# Reading a nanobody interface through its replacements

The target is the FDX-ACB domain of the phenylalanine--tRNA ligase beta subunit from Thiobacillus denitrificans.

Target sequence: SRFPQVRRDLAFVLDAGLAAGDLLAALREAAPASIRAIEVFDDYRGKGVDQNQKSLAIRVVMQDTERTLTDRDVDEAVQKLVDAAARRCSATLR

Starting nanobody, numbered sequentially along its chain: QVQLQESGGGLVQPGSSLRLSCAASGFNFALYYMAWVRQAPGKGPEWVSSIGYTGKDKWYATSVKGRFSISRDNPSKTLYLQMNSLRPEDSAVYYCARDRGTTPRGELDYRGQGTQVTVSS

All structures and changes in binding described here are computed predictions, not laboratory measurements.

## 1. T102K

In the starting nanobody, T102 of CDR3 rests against target D9, L10 and A11. Replacing it with lysine gives a much poorer predicted binder. K102 keeps those contacts and also reaches target F41 and A57, but probably pays for holding a charge on a largely nonpolar patch. The start remains the current lead.

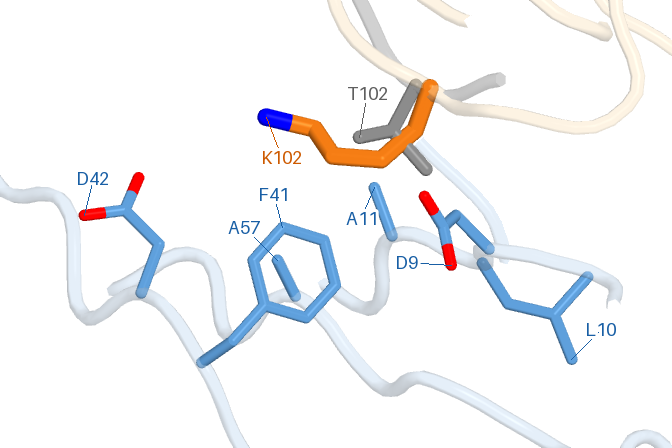
T102K, with the old side chain gray, the new one orange, and target D9, L10, A11, F41, D42 and A57 blue. The close-ups each come from a single predicted structure, whose polar contacts are dashed; the discussion ignores those that don't recur across predictions.

## 2. R100M+G101F

In CDR3, R100 hydrogen-bonds to the backbone of target R7 and pairs backbone to backbone with target D9, which G101 only grazes. The predicted effect is strongly negative. The binder can no longer be placed reliably, so contacts offer no explanation.

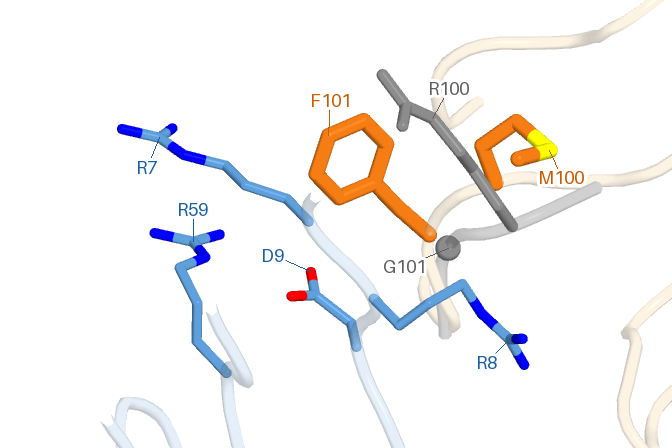
R100M+G101F with target R7, R8, D9 and R59.

## 3. Y53Q+E107Y

Y53 of CDR2 lies against target A11, L93 and R94 and hydrogen-bonds to the A11 backbone, while E107 of CDR3 forms a salt bridge with target R7. The modelled interface deteriorates sharply.

Q53 retains only target L93, and Y107 hardly reaches target R7. Binder L31 loses its backbone hydrogen bond to target R8, which now has the like charges of binder R98 and R100 nearby. Losing the ring and losing the salt bridge may both contribute.

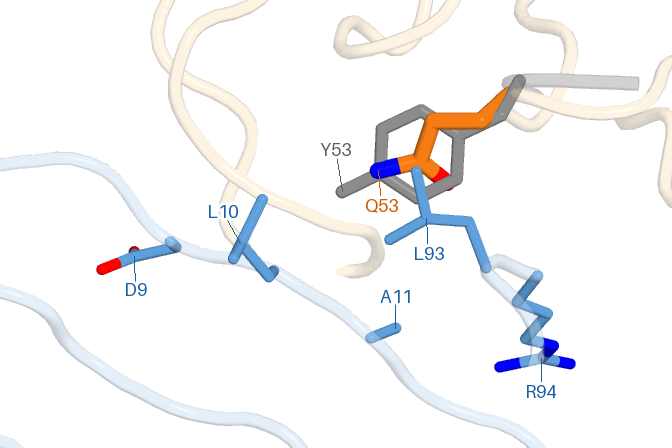
Y53Q with target A11, L93 and R94.

## 4. Y53E+G101L

Glutamate replaces the ring that covers target A11, L93 and R94, and leucine replaces the glycine beside target D9. This is a far poorer predicted binder, with no dependable pose. A charge may suit that patch badly, or position 101 may need glycine's small size and flexibility.

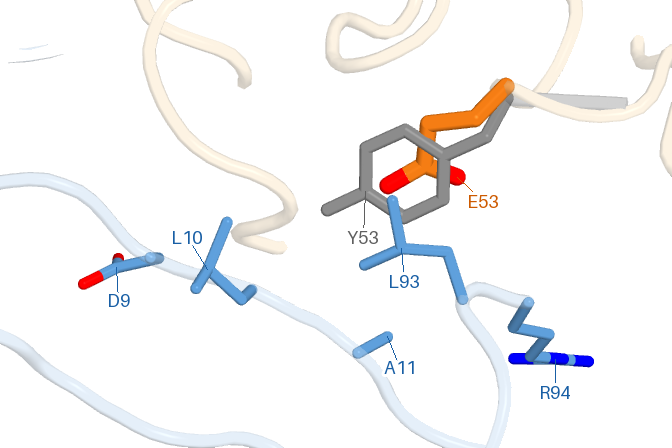
Y53E laid onto the earlier design's pose, with target D9, A11, L93 and R94.

## 5. A30I+Y32D

In CDR1, A30 brushes target L93, while Y32 both packs against and hydrogen-bonds to target R8 and D75. The predicted effect is large and negative, and the binder's placement becomes uncertain. Trading a ring for a carboxylate next to acidic target D75 is a plausible cause, though A30I may share the blame.

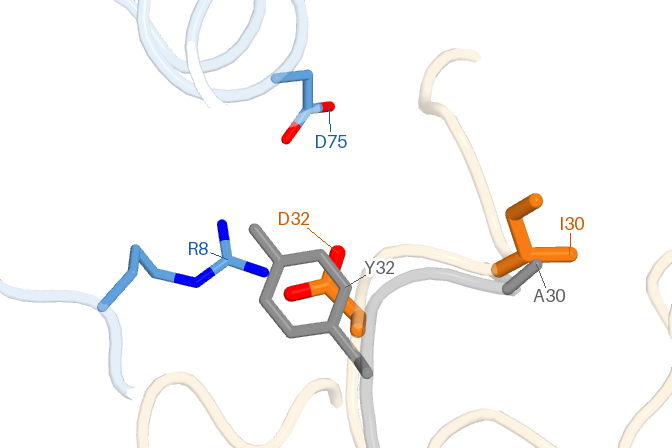
A30I+Y32D with target R8 and D75.

## 6. D57G+R100D

D57 of CDR2 forms a salt bridge with target R94, and binder R100 bonds to the target backbone at R7 and D9. The modelled interface deteriorates severely, leaving no trustworthy pose. Glycine cannot make the bridge, and binder D100 might repel target D9.

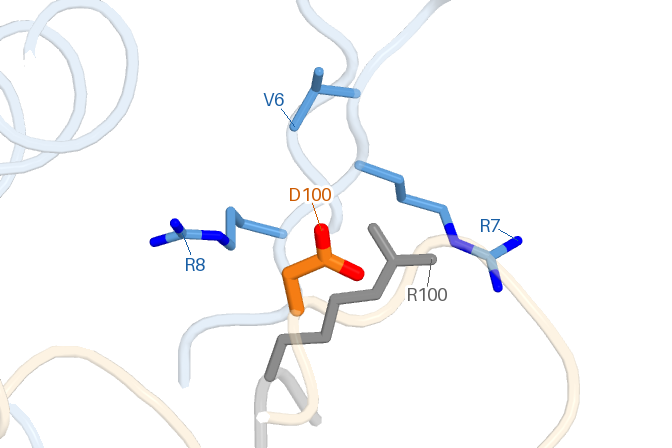
R100D with target V6, R7 and R8.

## 7. R100K

Lysine replaces the arginine that bonds to the backbone of target R7 and D9. Predicted binding is essentially unchanged, and the current lead stays. K100 keeps the backbone pairing with target D9 but drops the bond to R7, suggesting that the latter adds little.

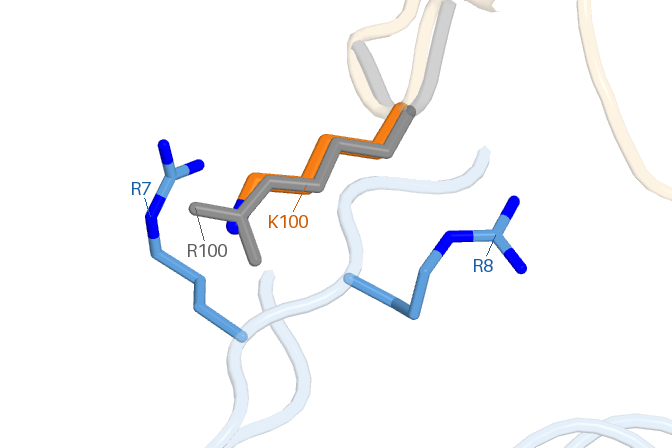
R100K with target R7 and R8.

## 8. R100G

This replacement removes the side chain that reaches target R7 altogether. The design is a poorer predicted binder. G100 only skims target R8, and the loop slips: binder G101 now pairs with target D9, while binder T102 leaves target D9 and L10 and meets R7. Binder Y53 also loses its bond to target A11. Consecutive glycines probably leave CDR3 too flexible to hold its register.

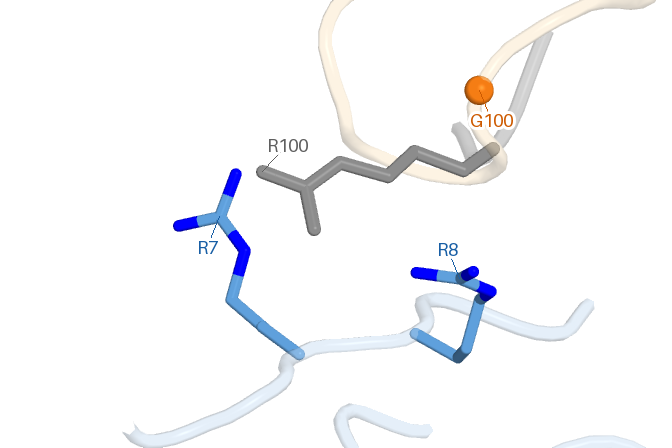
R100G with target R7 and R8.

## 9. R100I

A branched, nonpolar residue takes the place of the arginine bonded to target R7 and D9. The modelled interface improves, and this design becomes the current lead.

I100 preserves the backbone pairing with target D9 and packs against target R8, although binder N28 loses a hydrogen bond to target Q79. Isoleucine may steady the extended backbone while removing a positive charge from beside two target arginines.

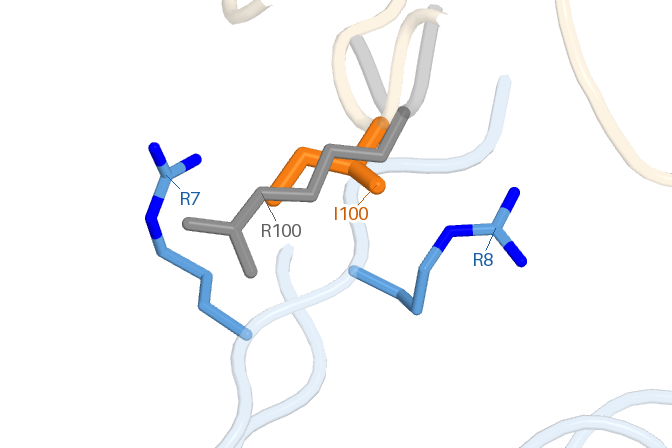
R100I with target R7 and R8.

## 10. G26L+L31E

In CDR1, G26 has marginal contact with target D71, while L31 sits on the target helix at D75 and V78 and bonds through its backbone to target R8. The predicted effect is strongly negative, and no reliable pose emerges. Glutamate likely fares badly between an acid and a hydrophobic residue, but its effect cannot be separated from that of G26L.

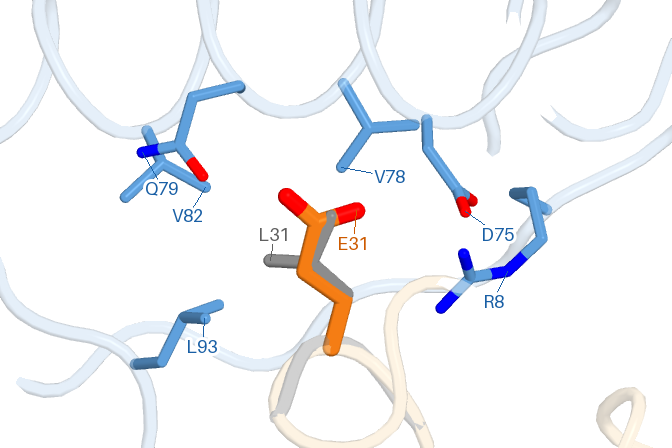
L31E laid onto the earlier design's pose, with target R8, D75, V78 and V82.

## 11. T102R+Y110K

T102 touches target D9, L10 and A11, and Y110, also in CDR3, just reaches target D71. The result is a poorer predicted binder. R102 moves to target F41 and A57 and forms a salt bridge with D42, while K110 makes no lasting contact. The new bridge apparently fails to repay what the two replacements give up.

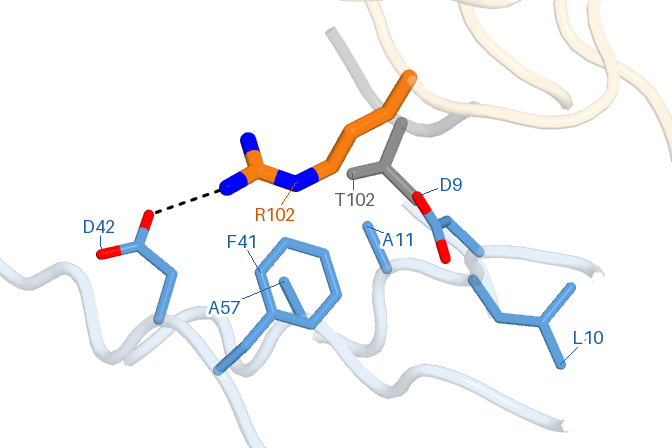
T102R with target D9, L10, A11, F41, D42 and A57.

## 12. D57G+P104D

Binder D57 pairs with target R94, whereas P104 of CDR3 has no regular partner on the target. The modelled interface deteriorates greatly. Neither new residue holds a contact, and binder T102 loses target A11 as binder R105 meets target F41. Both the missing salt bridge and a loop loosened without its proline could be responsible.

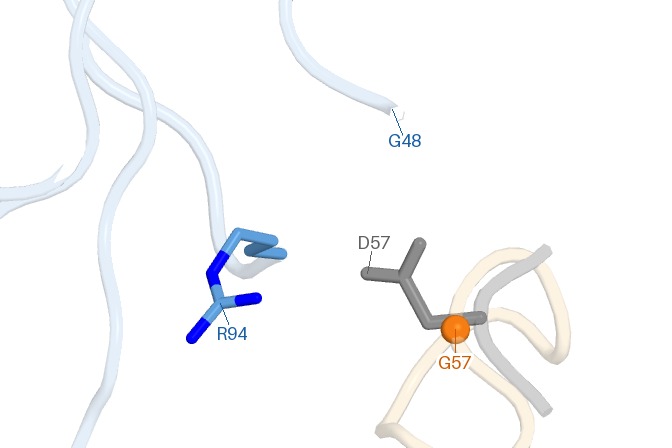
D57G with target G48 and R94.

## 13. T54D

T54 of CDR2 lies at the fringe of the interface, lightly touching target L93 and R94. Aspartate here has a negative predicted effect. D54 makes no stable contact, even with target R94 nearby, and the contacts alone do not explain the decline.

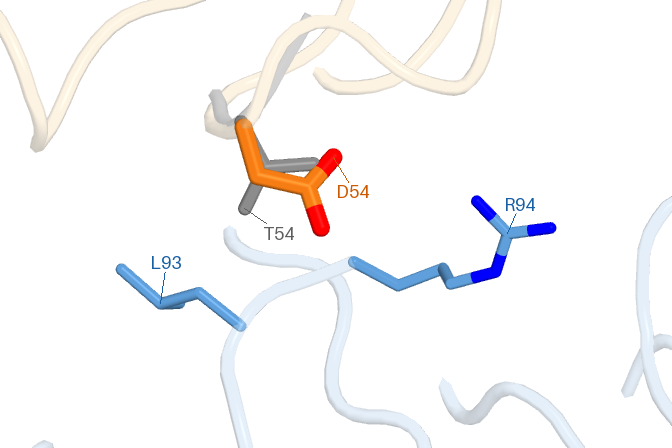
T54D with target L93 and R94.

## 14. Y53F+T102V

In the current lead, Y53 hydrogen-bonds to the backbone of target D9 and A11 and leans on A11, L93 and R94. Binder T102 covers target D9, L10 and A11. With both hydroxyls removed, the design is a better predicted binder and takes over as the current lead.

F53 gives up the hydrogen bonds but adds target L10 to its packing, and V102 keeps threonine's contacts. Nonpolar groups of similar shape may be cheaper to bury here, since a hydroxyl must shed its water. Neither replacement can be credited alone.

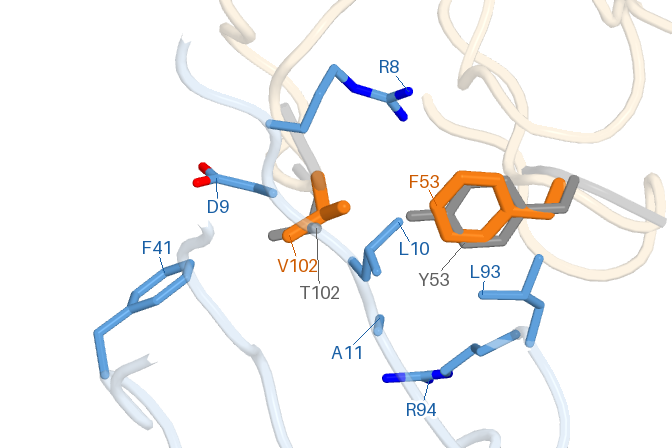
Y53F+T102V with target D9, L10, A11, L93 and R94.

## 15. N28R+D99S

N28 of CDR1 rests on target D75 and bonds to it through the binder backbone, while D99 of CDR3 has no persistent target contact. The predicted effect is positive, and both replacements join the current lead.

R28 keeps the hold on target D75 and adds packing and a hydrogen bond with target Q79. Its longer reach may explain the gain, although S99, still without a steady partner, could act through loop shape or charge.

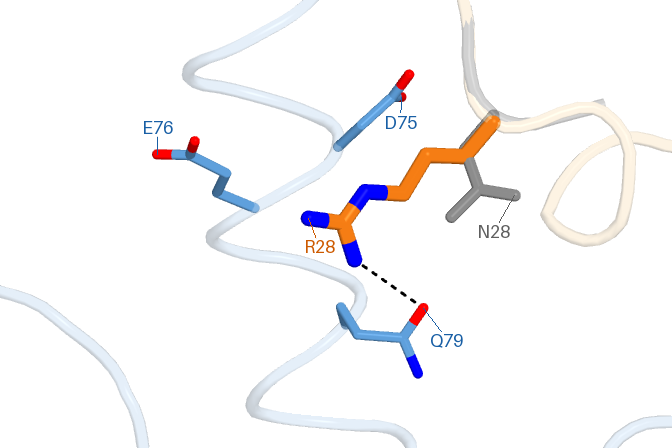
N28R with target D75, E76 and Q79.

## 16. V102D

Aspartate replaces the valine lying over target D9, L10 and A11. The modelled interface deteriorates drastically, and the binder has no convincing placement. Burying a carboxylate next to target D9 is the likely cost, consistent with lysine's poor showing at this position.

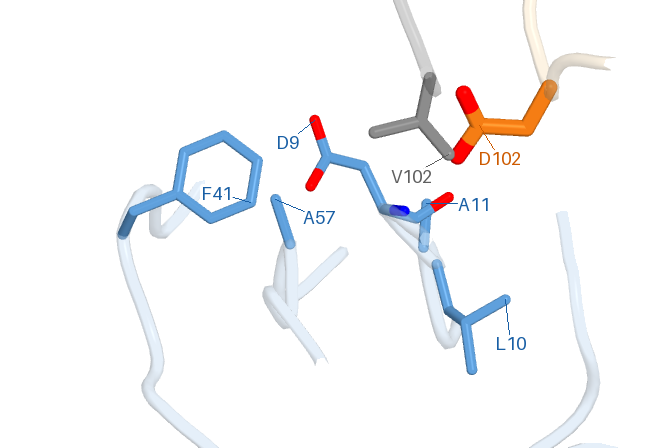
V102D with target D9, L10, A11, F41 and A57.

## 17. I100P

Binder I100 contacts target R8 and pairs with the backbone of target D9. With proline the predicted effect is about neutral, so the current lead keeps isoleucine. P100 maintains that pairing and makes a backbone hydrogen bond to target R8. Both residues are uncharged and restrict the backbone, which may be why they perform alike.

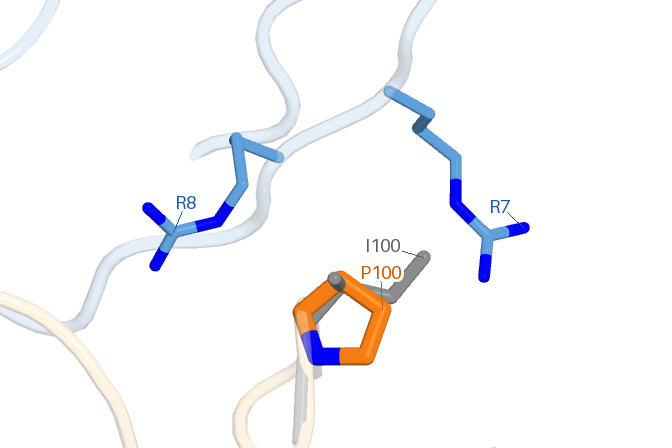
I100P with target R7 and R8.

## 18. L31Q+R98N

Binder L31 nestles against target D75 and V78, and R98 of CDR3 forms a salt bridge with target D71. The design is a much poorer predicted binder, and its pose is unresolved. It probably sacrifices both a hydrophobic contact and a charge pair on the same target helix.

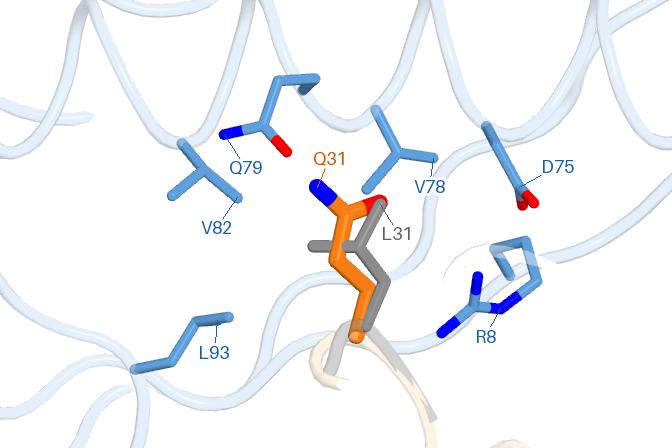
L31Q laid onto the earlier design's pose, with target R8, D75, V78 and V82.

## 19. F53T

Binder F53 spans target L10, A11, L93 and R94. With threonine, the modelled interface deteriorates. T53 keeps target L93 and R94 and hydrogen-bonds to the R94 backbone, and binder Y33 also gains contact with that arginine. Target L10 and A11 are lost, however, suggesting that the ring's coverage is worth more than the added bonds.

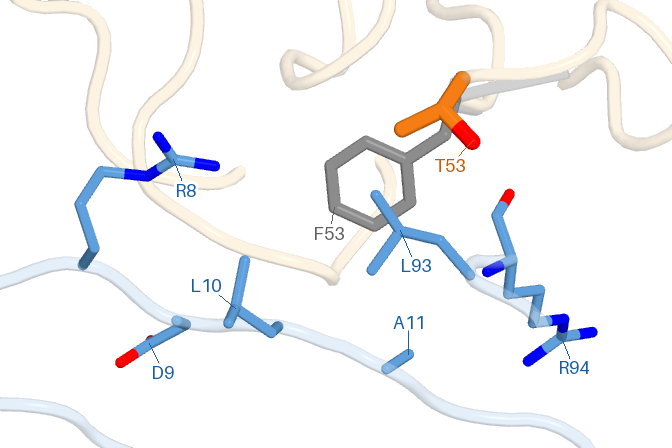
F53T with target L10, A11, L93 and R94.

## The final design and what the target wants

Design 15 is the best overall. It carries N28R+Y53F+D99S+R100I+T102V and is a far better predicted binder than the start, with a confidently modelled interface.

Final sequence: QVQLQESGGGLVQPGSSLRLSCAASGFRFALYYMAWVRQAPGKGPEWVSSIGFTGKDKWYATSVKGRFSISRDNPSKTLYLQMNSLRPEDSAVYYCARSIGVTPRGELDYRGQGTQVTVSS

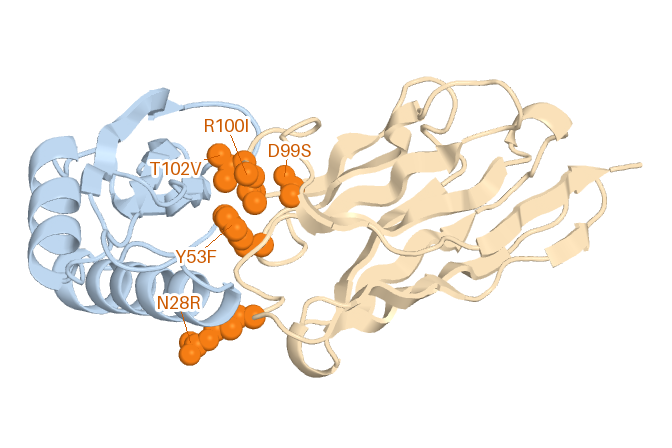
The final complex, with the target pale blue, the binder pale orange and side chains that differ from the start as orange spheres.

Along the target strand from R7 to A11, the predictions favor nonpolar packing and backbone pairing. That means an aromatic ring at binder position 53, a small uncharged residue such as valine at 102, and isoleucine or proline at 100. Against the target helix, they favor binder L31, Y32 and R28, though each was varied only alongside another replacement. The best model also keeps salt bridges from binder D57, R98 and E107 to target R94, D71 and R7, respectively.

The predictions argue against either charge at binder position 102, glycine at 100, threonine at 53 and aspartate at 54. Less directly, paired replacements warn against bulk at 101, polar residues at 31, aspartate at 32 and breaking the salt bridges.